Interviewer: The target is the sulfur carrier protein ThiS from Thermodesulfobacteriota: MPSIVFNAFGFLQDECRKRNIPYQEARIEVPDGETVSGLLARLGIPEDIVEGVFINGRIMPFSTVLKDNDRVALVPPGTPGPHRFLLGISTCKQRS

The starting minibinder is: RSEREMAEELFRRYRGRLPQSLEIIPVVFMVSERTAERIIRAMIREFLRNGYSYEELARVFERGEPLPRAEELREELYRIVDAYRQ

Backbone model:
């Protein structure tokens, strides 16, 4: 069973805390073939409160299949700052 | 004013608006906060070199506004990150 390293930022940390989901360098087991969308659904995190996902340092579509030891980081919408140069370089429209 | 001077001014002016990026970038790219600051400065210079104005970039720091056509720089921005991770 693959496992990933999971991080969430901003108000997504509060959402994780409410759901008792660890969100700082948290190792989470995922089913073979689970996508980012599948992970969010299984964790109970609505997709519309996640602006983008970094997988191993790259912005990836929510349809991306998770692999063992992937580093997965969730970023909330509306956060000012230079990390947005990579996220929303125009739009964050690579959703499944 | 040079691209380097403008990047330093943006960084200095908006230091109070950087905390979330300085939380995200080190974790996402597995770099120190100091290296993340260097990456941010290098990304600013790259946008300025490609014709973006100081004011356009300032709005990203203030309001998180999208930059038109910024996806054209994505591969170069990743190269910058990789260079600082060495």

All structures and binding effects here are computed rather than measured, and may be mistaken.

In the first round, what does p.Gly64Ile with p.Pro66Phe mean for binding?

Designer: Greatly reduced predicted binding. The backbone of binder Gly64 originally hydrogen-bonds to target Arg84, while Pro66 has no stable contact. The variant cannot be placed reliably. Glycine and proline favor distinctive backbone shapes, so replacing both may distort this loop.

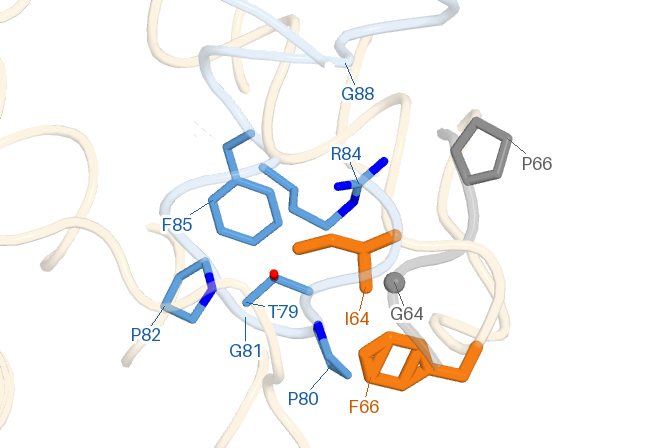
Substitutions p.Gly64Ile and p.Pro66Phe overlaid on the earlier pose, with old side chains gray, new ones orange and target residues, including Arg84 and Phe85, blue. Dashes in these pictures mark polar contacts in a single prediction; only those that persist from model to model count as bonds in the text.

Interviewer: Which binds more tightly, the starting design or a variant with p.Arg17Asn, p.Ala70Pro and p.Glu71Leu?

Designer: Neither; they are predicted to be about equivalent. All three original residues only graze ThiS. Asn17 stays peripheral, Pro70 loses touch and Leu71 settles against target Gly88.

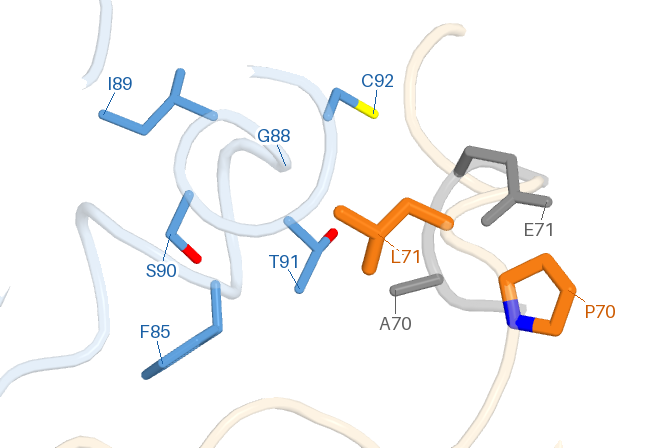
Substitutions p.Ala70Pro and p.Glu71Leu near target Gly88, Ile89 and Ser90.

Interviewer: Tell me what p.Phe29Glu, p.Leu57Glu and p.Glu71Val do to affinity.

Designer: They lower predicted affinity sharply, leaving no dependable pose. Binder Phe29 originally lies against target Gly57 and Leu86, and binder Leu57 against target Phe85. Burying charges there is probably costly, though no substitution is isolated.

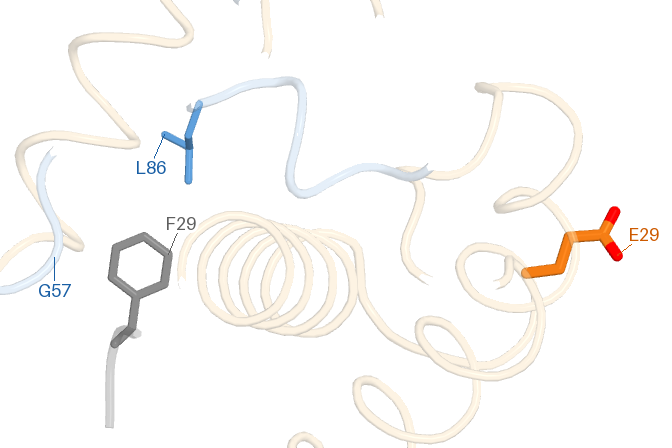
Substitution p.Phe29Glu overlaid on the earlier pose beside target Gly57 and Leu86.

Interviewer: Are p.Ser21Ala, p.Ala70Ser and p.Tyr78Gln predicted to strengthen or weaken binding?

Designer: Predicted to weaken it. In helix 2, Ala21 still touches target His83 but lacks serine's hydrogen bonds to it. In helix 5, Gln78 gives up tyrosine's packing against target Arg58 and Leu86 and its hydrogen bond to the target Ile59 backbone. Either loss could matter.

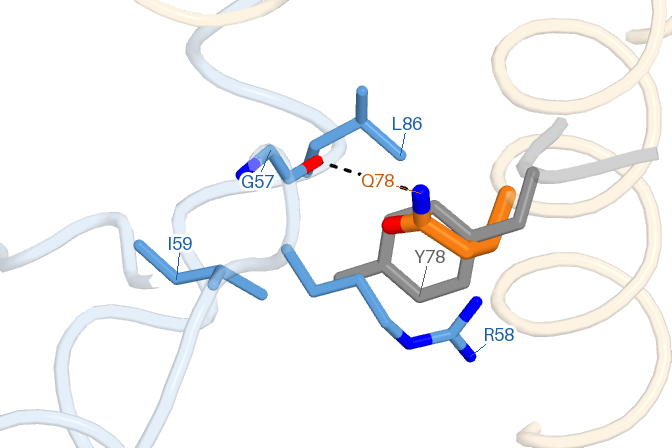
Substitution p.Tyr78Gln with target Arg58, Ile59 and Leu86.

Interviewer: Summarise the consequence of p.Arg17His, p.Met30Ile and p.Glu71His.

Designer: Much weaker modelled binding, without a trustworthy pose. Of the replaced residues, only Met30, in a loop, makes substantial contact, against target Arg71. Branched isoleucine may fit poorly there, but the contacts cannot settle the cause.

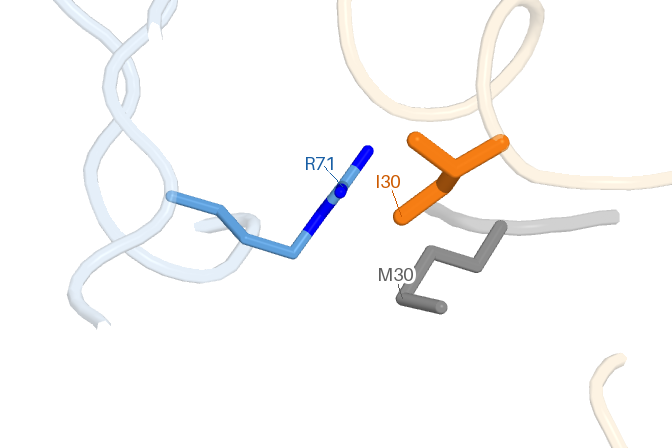
Substitution p.Met30Ile overlaid on the earlier pose beside target Arg71.

Interviewer: Compare p.Pro19Gly plus p.Met30Glu with the starting design. Which binds more tightly?

Designer: The variant is predicted to, and becomes the working design. Glu30 keeps the packing against target Arg71 and adds a salt bridge to it. That plausibly explains the gain, although Gly19, without steady contact itself, may alter its loop.

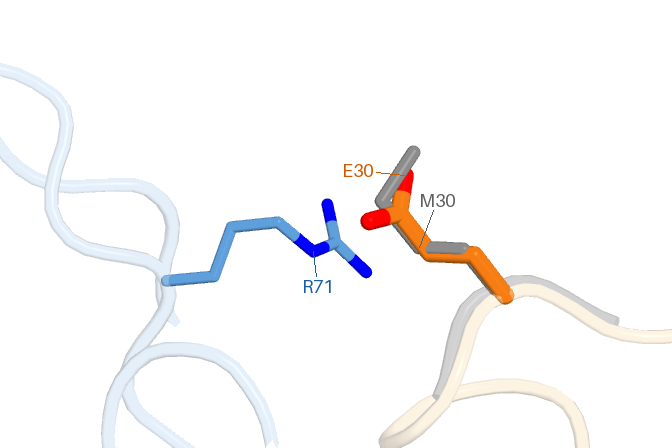
Substitution p.Met30Glu beside target Arg71.

Interviewer: What do p.Arg1Gly and p.Gln20Glu do to affinity?

Designer: They leave predicted affinity about unchanged, so neither is kept. Binder position 1 makes no lasting contact. Glu20, in helix 2, still rests on target Thr79 but loses glutamine's hydrogen bond to it.

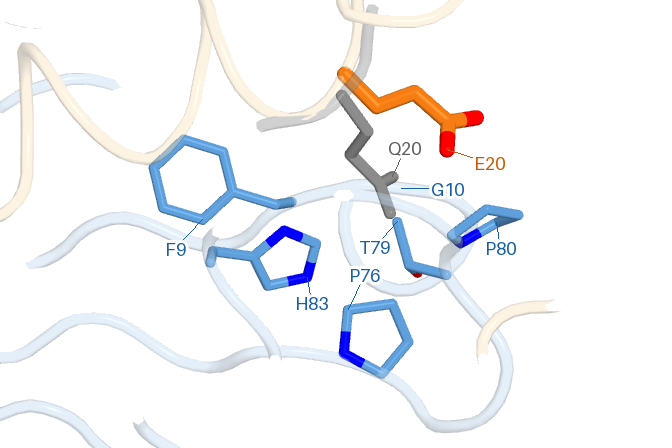
Substitution p.Gln20Glu near target Phe9, Thr79 and His83.

Interviewer: Should p.Arg4Glu, p.Gln20Glu and p.Pro26Ser together strengthen or weaken binding?

Designer: They are predicted to strengthen it greatly, and all enter the working design. Glu20 now leaves target Thr79 to lie against target Phe9 and hydrogen-bond to the Gly10 backbone. Binder Ile25 gains contact with target Pro82, and binder Arg74 bonds to the target Leu86 backbone.

Glu20 brought no gain in the previous round, so its companions probably matter, though neither steadily touches ThiS. Removing proline may relax helix 2.

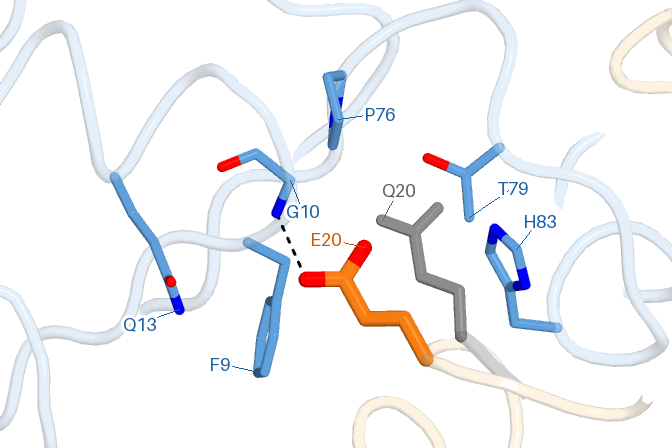
Substitution p.Gln20Glu near target Phe9, Gly10 and Thr79.

Interviewer: Summarise the effect of p.Ser21Lys, p.Phe47Glu and p.Arg74Lys.

Designer: Greatly reduced binding in the prediction. Lys21 reaches target Leu86 but forfeits the hydrogen bonds to target His83. Glu47, in helix 3, puts a charge against target Phe85 in place of an aromatic ring. Lys74 loses the bond to the target Leu86 backbone. Each could contribute.

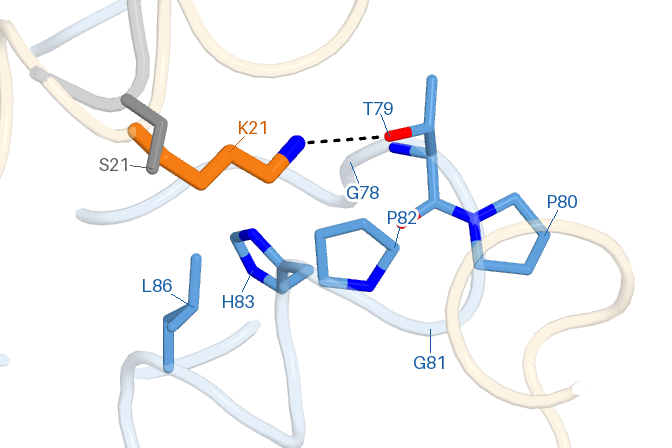
Substitution p.Ser21Lys with target His83 and Leu86.

Interviewer: Which binds more tightly, the working design or its p.Glu30Gly, p.Val60Ser variant?

Designer: The working design, by a wide predicted margin. Gly30 cannot form the salt bridge to target Arg71. Ser60, in helix 4, only brushes target Phe85 and loses valine's backbone hydrogen bond to target Gly81. The binder also shifts position.

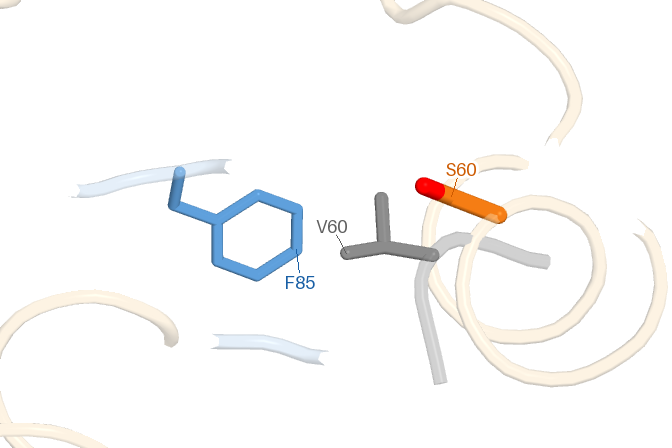
Substitution p.Val60Ser beside target Phe85, with the old binder overlaid on the new pose.

Interviewer: Tell me how p.Phe47Tyr and p.Glu65Asp affect affinity.

Designer: They lower computed affinity. Tyr47 stays against target Phe85 and adds a hydrogen bond to its backbone, but binder Leu77 loses contact with that residue. Asp65 also drops a backbone bond to target Arg84. The new bond apparently does not offset the losses.

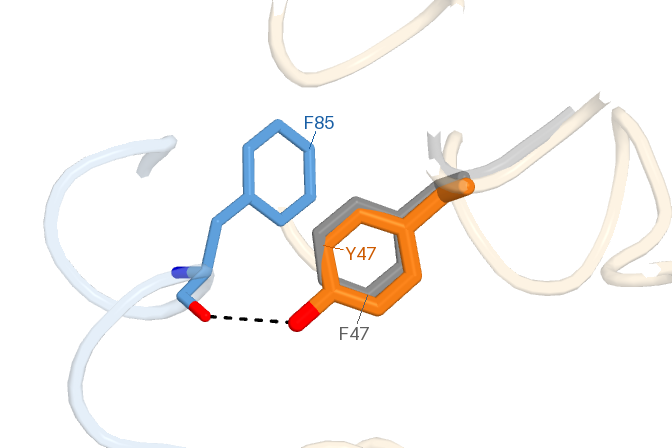
Substitution p.Phe47Tyr beside target Phe85.

Interviewer: Is p.Phe29Tyr with p.Ala70Leu expected to strengthen or weaken binding?

Designer: Expected to weaken it greatly. Tyr29 adds a hydrogen bond to the target Gly57 backbone, and Leu70 meets target Phe85 and Gly88. However, binder Glu20 leaves target Phe9, and binder Ser21 loses its bond to the target His83 backbone. The added bulk may unsettle helix 2.

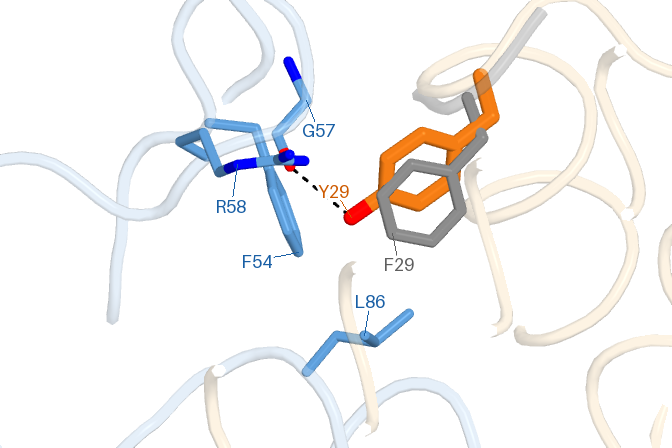
Substitution p.Phe29Tyr with target Gly57 and Leu86.

Interviewer: What is the consequence of p.Glu20Leu with p.Ile24Leu?

Designer: Reduced predicted binding. Leu20 touches target Phe9, Thr79 and His83, and Leu24 extends its reach to target Phe54 and Val75. Yet the hydrogen bond to target Gly10 disappears, as does binder Ile25's contact with target Pro82. Broader hydrophobic contact need not mean a better fit.

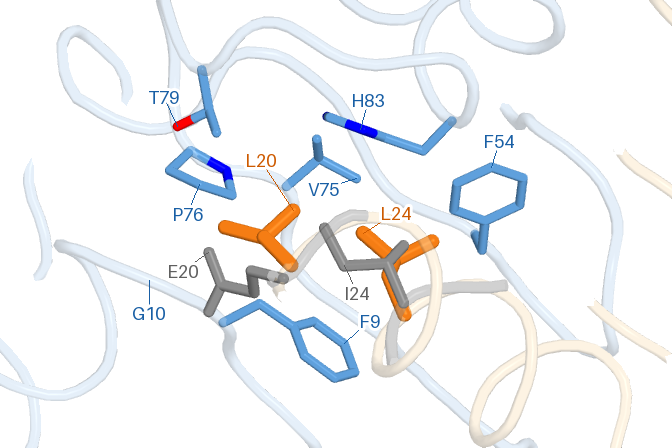
Substitutions p.Glu20Leu and p.Ile24Leu among target Phe9, Phe54, Val75 and His83.

Interviewer: How does a variant with p.Gly16Asp, p.Val60Ser and p.Arg63Val compare with the working design?

Designer: The working design is predicted to bind more tightly. Ser60 again loosens contact with target Phe85 and loses the backbone bond to target Gly81. Binder position 16 has no stable contact, and Arg63 only skims ThiS. Both Ser60 variants fare worse, suggesting valine suits this site, though neither isolates it.

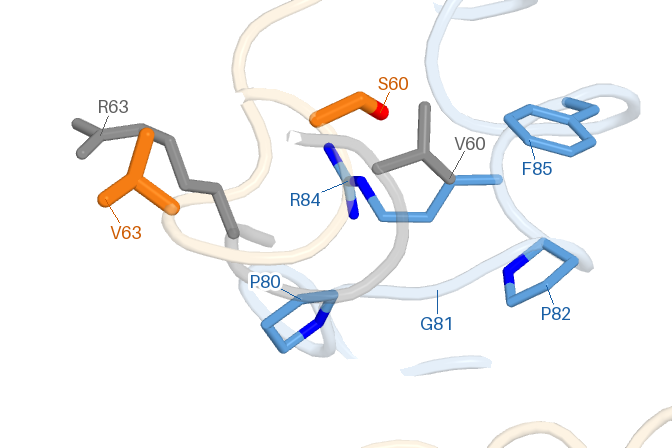
Substitutions p.Val60Ser and p.Arg63Val near target Pro80, Gly81, Arg84 and Phe85.

Interviewer: What happens to affinity with p.Gly64Asp, p.Arg74Gln and p.Tyr78Gln?

Designer: Predicted affinity falls steeply. Asp64 gains a salt bridge to target Arg84, but the glutamines surrender helix 5's hydrogen bonds to the target Leu86 and Ile59 backbones, along with nearby packing. Those losses may outweigh the charge pair, and replacing glycine may also strain the loop.

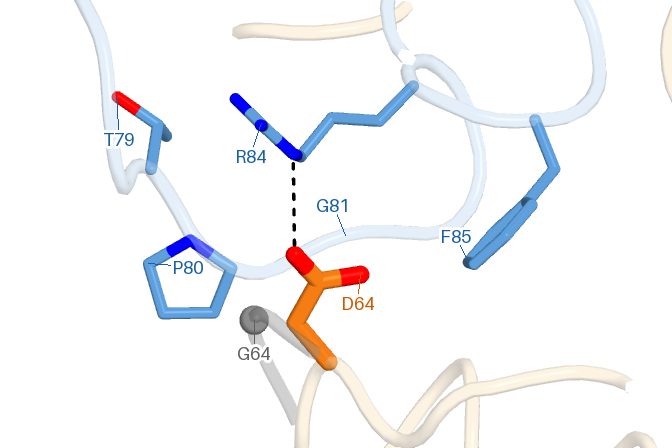
Substitution p.Gly64Asp near target Pro80 and Arg84, with the old binder overlaid on the new pose.

Interviewer: Are p.Glu23Ile, p.Glu62Pro and p.Ala70Thr predicted to strengthen or weaken binding?

Designer: Predicted to weaken it substantially. Ile23 stays against target Phe9, Pro62 gains a backbone hydrogen bond with target Gly81, and Thr70 rests on target Phe85. Meanwhile binder Glu20, Ile25 and Ile44 lose target Phe9, Pro82 and Phe85, respectively. Proline may distort helix 4, but these mixed changes do not clearly explain so large a drop.

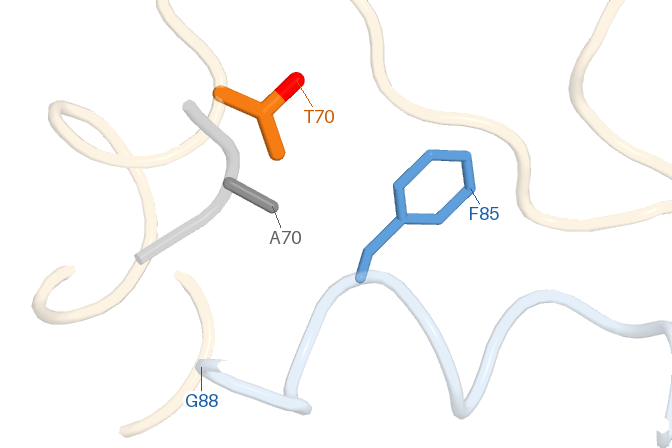
Substitution p.Ala70Thr beside target Phe85 and Gly88.

Interviewer: Which design is best overall?

Designer: The working design from round eight, predicted to bind far better than the start. It carries p.Arg4Glu, p.Pro19Gly, p.Gln20Glu, p.Pro26Ser and p.Met30Glu, and its interface is modelled with confidence.

Its sequence is: RSEEEMAEELFRRYRGRLGESLEIISVVFEVSERTAERIIRAMIREFLRNGYSYEELARVFERGEPLPRAEELREELYRIVDAYRQ

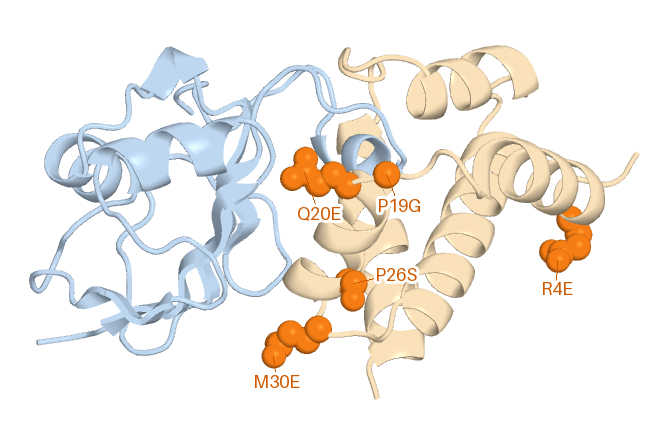
The final complex, with ThiS pale blue, the binder pale orange and side chains that differ from the start as orange spheres.

Interviewer: What does this target want from a binder?

Designer: The predictions favor hydrophobic cover for its Pro82, Phe85 and Leu86, supplied by binder residues including Ile25, Phe29, Phe47, Val60, Phe61 and Leu77. Binder Ile24 and Val27 cover target Phe9.

Around that core they favor well-placed polar groups on the binder: a small hydroxyl at Ser21 for target His83, an acid at Glu30 for target Arg71, and long Arg74 and aromatic Tyr78 bonding to the target backbone. Glu20 is favored in combination with Glu4 and Ser26, and the loop facing target Arg84 fares best with Gly64 and Glu65 retained.

They argue against charges on the hydrophobic patch, serine at binder position 60, and adding bulk or a new bond at the expense of existing contacts. Since every round combines substitutions, these preferences remain inferences.